# An antibody interface with a Kre9/Knh1-like domain

The target is a yeast cell wall synthesis Kre9/Knh1-like N-terminal domain-containing protein from the Botryosphaeriaceae, and the sequence used may represent one domain of it. Its binding site is a surface of strands and flanking loops, approached here by an antibody Fv. Every structure and effect on binding below is a computational prediction, not a measurement.

Target sequence: MLVTKNFLLATLSAGLAAVARADDGPTANAVRVPGLHDIVPVGSPYEIKWDLTPFQGGTVSLTLLKGPSTNAVPYLSIVNGTENDGSYMWTPPTSIPDSNGDTGYGIMLVIDQNGAYQYTTQFGISNSQ

Starting binder: VH: QVQLQESGPGLVAPSQSLSITCTVSGFSLARSHINWVRQPPGKGLEWLGMIYSPDLIAYNSALKSRLSISKDNSKSQVFLKMNSLHTDDTARYYCARFRGGGLDYWGQGTTLTVSS VL: DIVLTQSPASLSASVGETVTITCRASGNINGNLAWYQQKQGKSPQLLVYYASNLADGVPSRFSGSGSGTQYSLKINSLQPEDFGSYYCQHSYIIPWTFGGGTKLEIK

Co-folded model of the target and the binder:
Amino acid sequence: MLVTKNFLLATLSAGLAAVARADDGPTANAVRVPGLHDIVPVGSPYEIKWDLTPFQGGTVSLTLLKGPSTNAVPYLSIVNGTENDGSYMWTPPTSIPDSNGDTGYGIMLVIDQNGAYQYTTQFGISNSQ
Amino acid sequence: QVQLQESGPGLVAPSQSLSITCTVSGFSLARSHINWVRQPPGKGLEWLGMIYSPDLIAYNSALKSRLSISKDNSKSQVFLKMNSLHTDDTARYYCARFRGGGLDYWGQGTTLTVSS
Amino acid sequence: DIVLTQSPASLSASVGETVTITCRASGNINGNLAWYQQKQGKSPQLLVYYASNLADGVPSRFSGSGSGTQYSLKINSLQPEDFGSYYCQHSYIIPWTFGGGTKLEIK
């Protein structure tokens, strides 16, 4: 679950101290799955889930972030412009590096129509290859 | 109406640093994916990097040791800085907004010439 | 890094003809491909996003298709305003890259 979903943003906001602090912050729909310390295996369908409020309708884009909560960066696009219906079935590519644990990855959700965004908490990706 | 406009120094000597400003209007910069793209004279487009939030930034891998992207939402401005310029950095520099799978609005570009 | 190879690098065609430009990716980009038109001296303009969706205001004579590593832009019934350069671009994995471009000239 998204027990500490604002933790990733709070870490990024600490980095904002060196740059302008006028960012609106993460105001988009909460991403519930993956939750904190979940482990997502590559190569198999996995359901990403998010709330349908506060922003309803339209489309969302999901981006995989890579790195620790203090320095996560965009890594790859999961999907651009999927229906905002609270669910997307993702088969993580087998090229995604193993996280070696239950952190090291996050997902950013963007509401395409207005640009509002939200993050998951940190989770891991397992890749035995 | 959505608008982006680049401004920069025009002419810079080699080994110096570049600073280009992208000023936006007609949309929320705080909720926008801004990208930098350059085009050398007579050549194709090269992606330089993108910024979504002050801590969520990605760079062209070949250039990232020399690049810095930042933004000031209160001024509706995005900044591109590049160090250690060489003549190969001569190009037209664009900022562009990414939304919904494409770079849907572009500035008119500003030309940088790196010449001794 | 994913390399996008556009074919052809240039072509000549007459008004009224149909042309197809291709973009081959060195790895799967999962439909995360956009097409841009750039007229000489102007900024690029978005034509197609997510492989097959036309951007607002783009004439229906343009169409995009493809998946995986193979993508195409088709222009039916060429008009005088269609001559210029065309670029593909992926937004799948960092870093993002553009294809080398295709110059479409009037015959």

Numbering is sequential along each chain, and binder residues are marked VH or VL. In the starting model, VH Y52 and VH L56 cover a hydrophobic patch formed by target L65, V73, P74, M108 and Y117. VL Y92 and VL I94 make backbone hydrogen bonds with target S77 and Y75, while VL N32 and VL Y50 meet target N80. Each mutant is built on the running best, initially the starting binder, and compared with it.

## The VH loops beside target D112 to A116

After VH R99->F, the binder is predicted to show a loss in affinity relative to the running best. The CDR-H3 arginine only grazes target D112, Q113, N114 and G115, and phenylalanine retains just a slight contact with D112. A large nonpolar ring may suit this polar loop poorly, although such faint contacts offer little explanation.

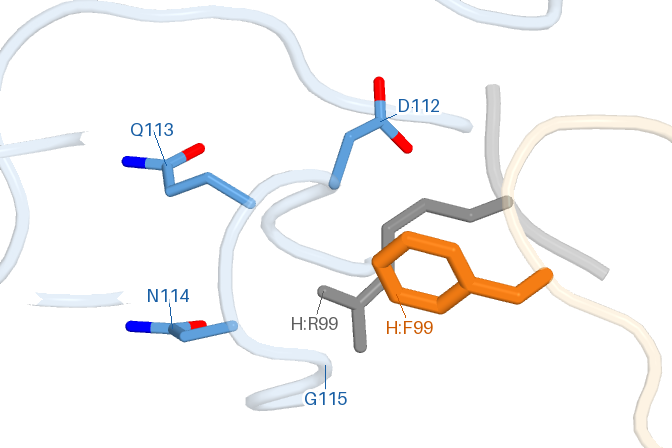
VH R99->F beside target D112, Q113, N114 and G115, with the old side chain in gray, the new one in orange and target residues in blue. Each close-up shows one of several predicted models, with close polar atoms joined by dashes; some don't hold up in repeat predictions, and the text doesn't count them.

VH R31->Y renders the binder neither more nor less potent in the prediction. Tyrosine gives up the salt bridge to target D24, hydrogen-bonds to target T27 and still rests against target G115 and A116. One polar contact seems able to substitute for the other, and the running best keeps its arginine.

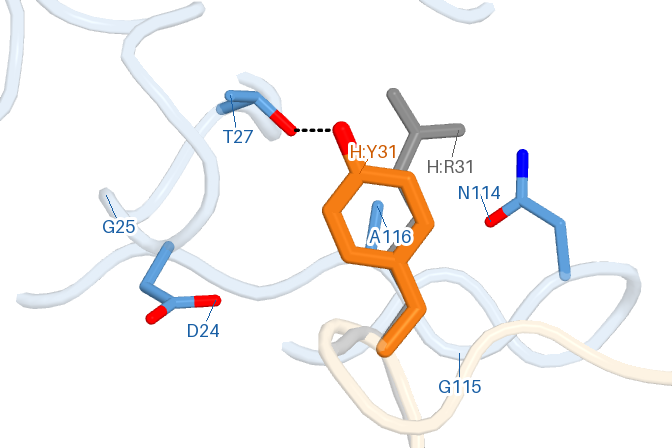
VH R31->Y with target D24, T27, G115 and A116.

Predicted affinity for the VH R99->H variant stays about the same, and the replacement is not kept. Like phenylalanine, histidine only brushes target D112; elsewhere, VL N32 loses its hydrogen bond to target S77. The contacts therefore do not explain why the two rings fare differently.

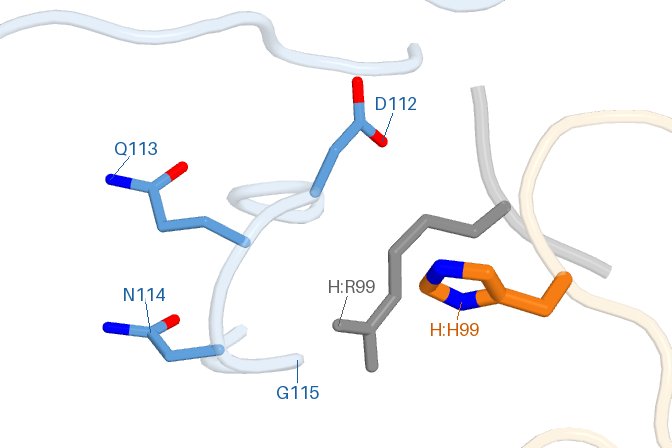
VH R99->H near target D112, Q113, N114 and G115.

## The target strand and its hydrophobic patch

VL Y92->P, when compared with the running best, produces far looser predicted binding. The CDR-L3 tyrosine lies against target S77 and shares a backbone hydrogen bond with it, whereas the mutant cannot be placed on the target with confidence. Proline lacks an amide hydrogen and restricts the backbone, so it probably disrupts pairing with the target strand.

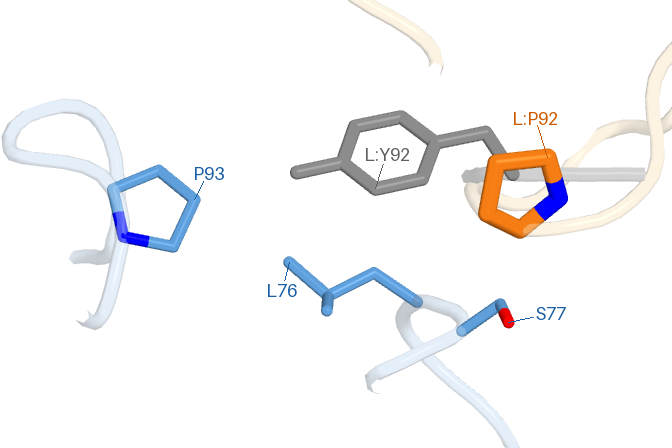
VL Y92->P laid onto the earlier design's pose, beside target L76, S77 and P93.

Modelled binding, given VH L56->S, drops sharply. The CDR-H2 leucine nestles among target L65, V73, P74 and M108, and with serine no reliable binding arrangement emerges. A small hydroxyl-bearing side chain presumably cannot fill this nonpolar space, which suggests that the leucine is an anchor.

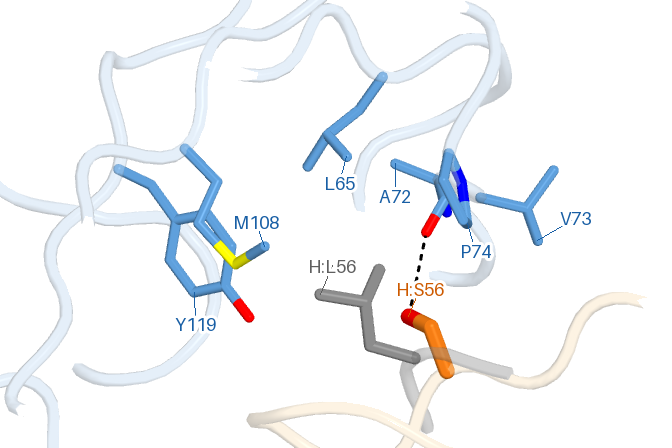
VH L56->S among target L65, V73, P74 and M108.

After VL Y50->N, the binder is expected to show a large gain in affinity, and this mutant becomes the running best. The CDR-L2 tyrosine leans on target N80, whereas the shorter asparagine hydrogen-bonds to that residue's backbone. The Fv also shifts: VH P54 comes to rest on target M108 and Y117, VH F98 reaches target N80, and VL N32 loses its bond to target S77. The benefit may owe as much to this repositioning as to the new hydrogen bond.

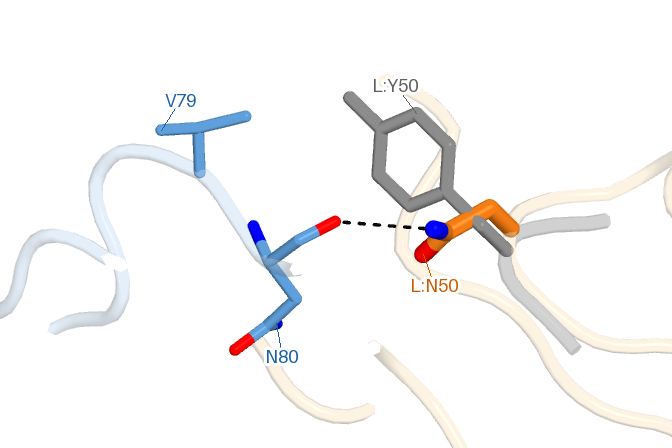
VL Y50->N beside target V79 and N80.

VH Y52->F leaves the binder's predicted potency essentially unchanged. Both rings lie on target P74 and M108, so the hydroxyl appears dispensable in this pose. Elsewhere, VH R31 gains a salt bridge to target D24 while VL S91 loses a backbone hydrogen bond to target S77. The running best retains tyrosine.

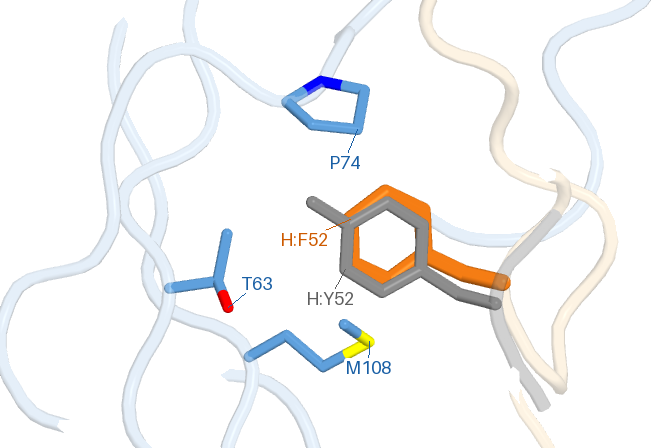
VH Y52->F with target T63, P74 and M108.

## CDR-H2 and the surrounding loops

Predicted affinity for the variant combining VH R31->D, VH S53->G, VL N32->D and VL S91->K goes down steeply. VH R31 rests on target N114 and G115, but aspartate scarcely reaches G115, and glycine at VH 53 keeps only a faint contact with target Y117. VL D32 preserves the hydrogen bond to target N80 and adds one to S77, whereas VL K91 forfeits its backbone bond to S77. VH P54 and VH F98 also slip off target M108 and N80, respectively. An acid near target D24 could be unfavorable, but no single replacement can be blamed.

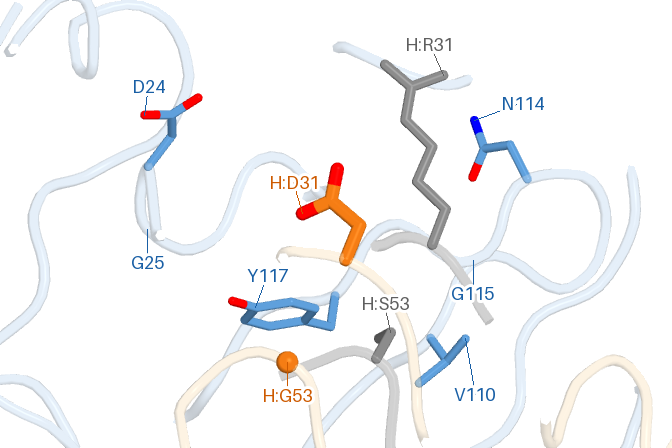
VH R31->D and VH S53->G near target D24, N114, G115 and Y117.

VH Y52->K, set against the running best, gives roughly equivalent computed binding and is not carried forward. Lysine exchanges the ring's contact with target P74 for one with T63 and still lies on M108, plausibly through its long aliphatic stem. VH M50 now covers target P74, and VH R31 bonds to target D24 and the N114 backbone, perhaps compensating as VH P54 leaves target M108.

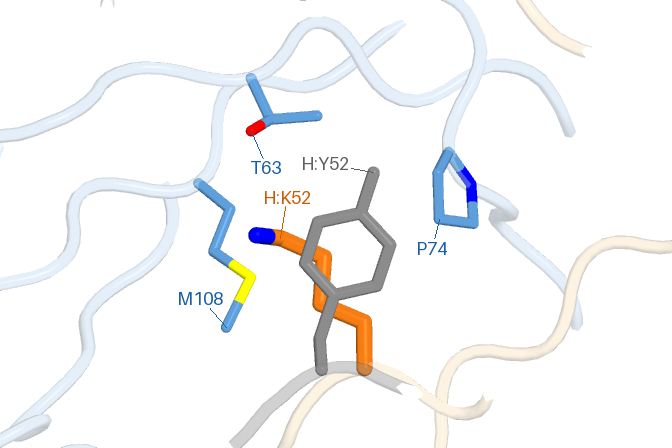
VH Y52->K with target T63, P74 and M108.

Predicted binding, given VH R99->I, stays level, and arginine remains in place. Its marginal contacts with target D112 and Q113 shrink to a marginal contact with D112 alone. Since isoleucine is tolerated, neither positive charge nor polarity seems necessary here, and hydrophobicity alone is unlikely to account for the phenylalanine result.

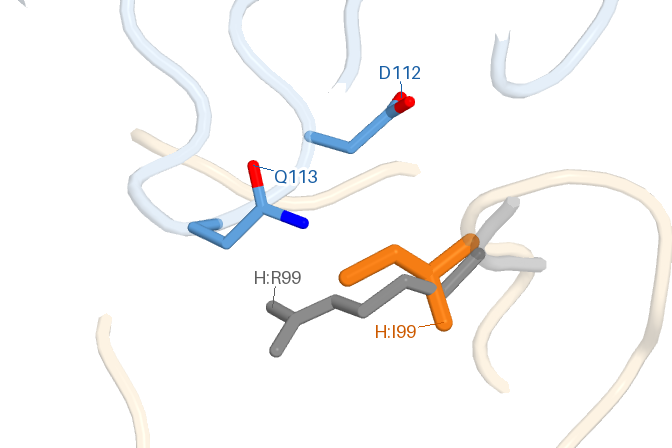
VH R99->I beside target D112 and Q113.

After VH S53->G, VH L56->A, VL N32->T and VL I94->L together, the binder is predicted to lose affinity. Alanine makes no lasting contact where VH L56 meets target L65, P74 and M108, and VH G53 only skims target Y117. VL T32 loses the hydrogen bond to target N80, while VL L94 keeps its backbone bond to target Y75 but no longer packs against that residue. VH P54, VH F98 and VL S91 also lose contacts. The result fits a need for nonpolar bulk at VH 56, although this mutant does not isolate it.

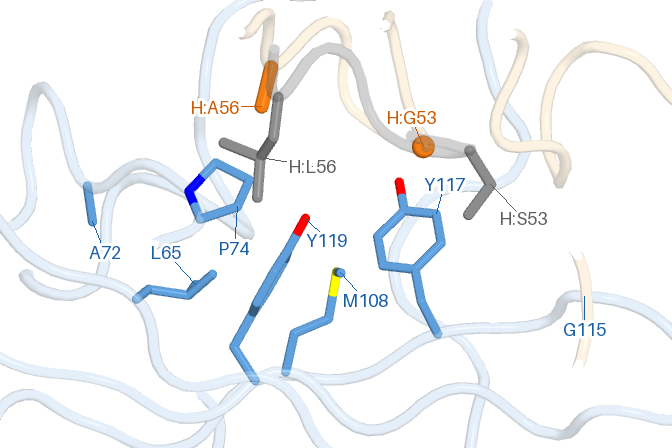
VH L56->A and VH S53->G near target L65, P74, M108 and Y117.

VH D55->T makes the binder no more and no less potent in the model, so it is set aside. Aspartate has no persistent partner on the target, and threonine only just reaches target A72. VH M50 and VL N32 gain contacts with target P74 and S77, respectively, while VH Y52 and VH P54 lose some of theirs on the hydrophobic patch. Removing the charge appears insufficient in itself to help.

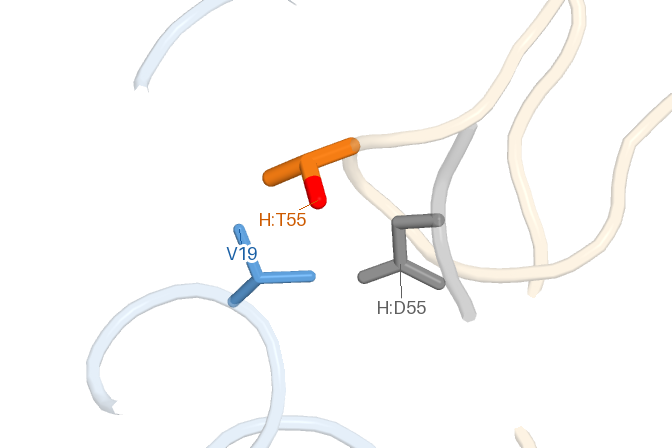
VH D55->T near target V19, with the old binder laid onto the new pose.

## The VH face from target D112 to T70

Predicted affinity for the VH G100->L variant goes up, making it the running best. Glycine lies at the fringe of target N80, G81 and D112, whereas leucine packs against D112. The neighboring VH R99 now hydrogen-bonds to the backbone of target D112, and VH R31 forms a salt bridge with target D24, although VL S91 loses its bond to target S77. Leucine probably fills empty space and may steady CDR-H3 by replacing a flexible glycine.

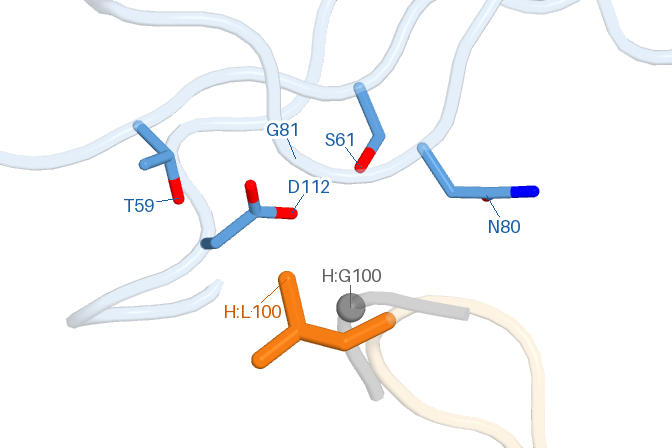
VH G100->L with target N80, G81 and D112.

The combination of VH H33->W, VH Y52->F, VH D55->F and VL N50->Y, compared with the running best, produces tighter predicted binding and is carried forward whole. VH H33 hardly touches target V110, but tryptophan spreads over target P74 and M108. VH F52 keeps the contact with target M108 and trades P74 for Y117. VH F55, replacing an unengaged aspartate, lies on target T70 and makes a backbone hydrogen bond with A72. VH L56 moves from target M108 toward A72 and V73, and VH A30 reaches target D23. Restored VL Y50 once more packs against target N80 in place of bonding to its backbone.

Broader aromatic coverage of the hydrophobic patch is a plausible cause, but the credit cannot be divided. The gain does suggest that asparagine at VL 50 is not essential in this setting.

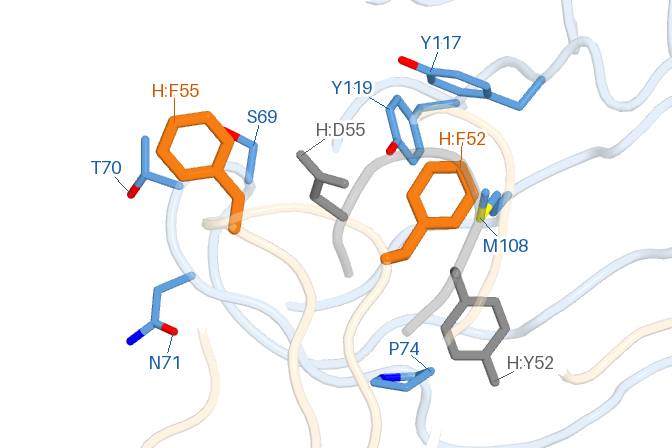
VH Y52->F and VH D55->F with target T70, P74, M108 and Y117.

Computed binding, given VH F52->G, falls by a wide margin. Phenylalanine covers target M108 and Y117, while glycine holds no stable contact. VH L56 also comes away from target V73 and P74, and VH R31 loses its bond to the target N114 backbone. New contacts from VH R99 and VL I93 evidently do not compensate. Given the earlier tolerance of lysine, this position seems to need a substantial side chain, though perhaps not an aromatic one.

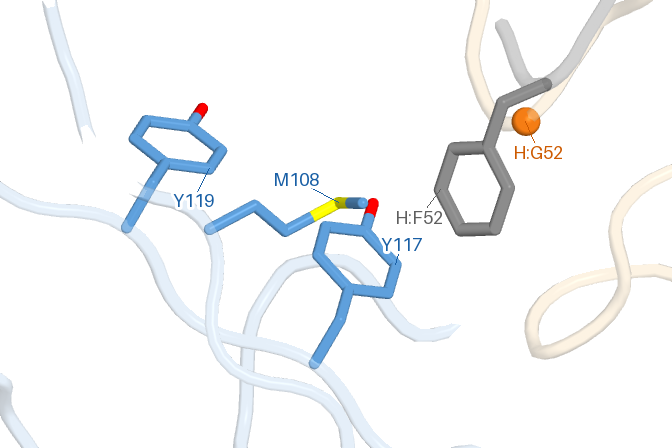
VH F52->G beside target M108, Y117 and Y119.

After VH F55->Y, the binder is predicted to show parity in affinity with the running best. Both residues rest on target T70 and preserve the backbone hydrogen bond with A72. The added hydroxyl appears to contribute little, and phenylalanine is retained.

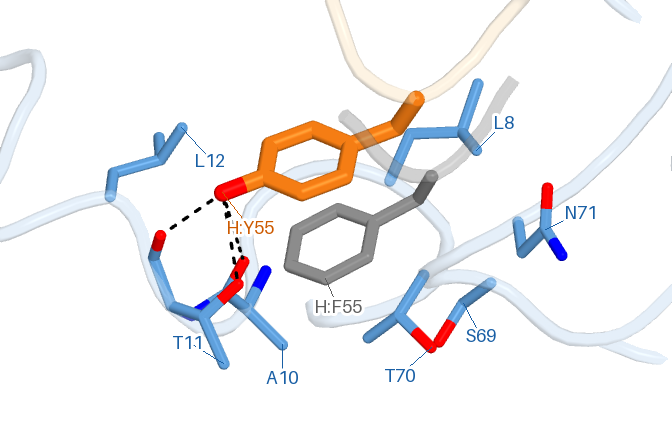
VH F55->Y beside target S69, T70 and N71.

## What the target asks of a binder

The best design overall carries VH H33->W, VH Y52->F, VH D55->F and VH G100->L, with VL back at its starting sequence. Its interface is modelled with confidence, and it is predicted to bind far more tightly than the starting binder.

Final binder: VH: QVQLQESGPGLVAPSQSLSITCTVSGFSLARSWINWVRQPPGKGLEWLGMIFSPFLIAYNSALKSRLSISKDNSKSQVFLKMNSLHTDDTARYYCARFRLGGLDYWGQGTTLTVSS VL: DIVLTQSPASLSASVGETVTITCRASGNINGNLAWYQQKQGKSPQLLVYYASNLADGVPSRFSGSGSGTQYSLKINSLQPEDFGSYYCQHSYIIPWTFGGGTKLEIK

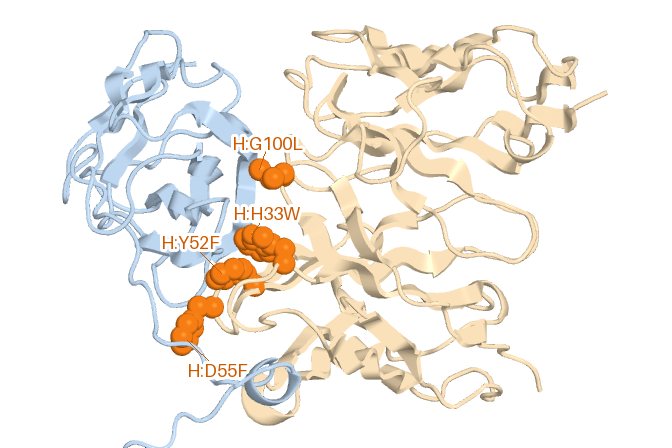
The whole final complex, with the target in pale blue, the binder in pale orange and side chains that differ from the start as orange spheres.

The predictions favor substantial, mostly nonpolar side chains over target L65, V73, P74, M108 and Y117. Leucine at VH 56 and a large residue at VH 52 have the clearest support, while tryptophan at VH 33 is supported only in combination. Phenylalanine and tyrosine serve equally at VH 55 against target T70, and leucine is preferred to glycine at VH 100 beside target D112.

The models also favor backbone pairing along the target strand, from VH 55 and VH 57 to A72, VL 94 to Y75 and VL 92 to S77. Target N80 accepts a hydrogen bond from asparagine at VL 32 and, depending on the surrounding design, either asparagine or tyrosine at VL 50. VH 31 accommodates arginine or tyrosine, and VH 99 accommodates arginine, histidine or isoleucine. The predictions argue against phenylalanine at VH 99 and, most strongly, against proline at VL 92 or very small side chains at VH 52 and VH 56.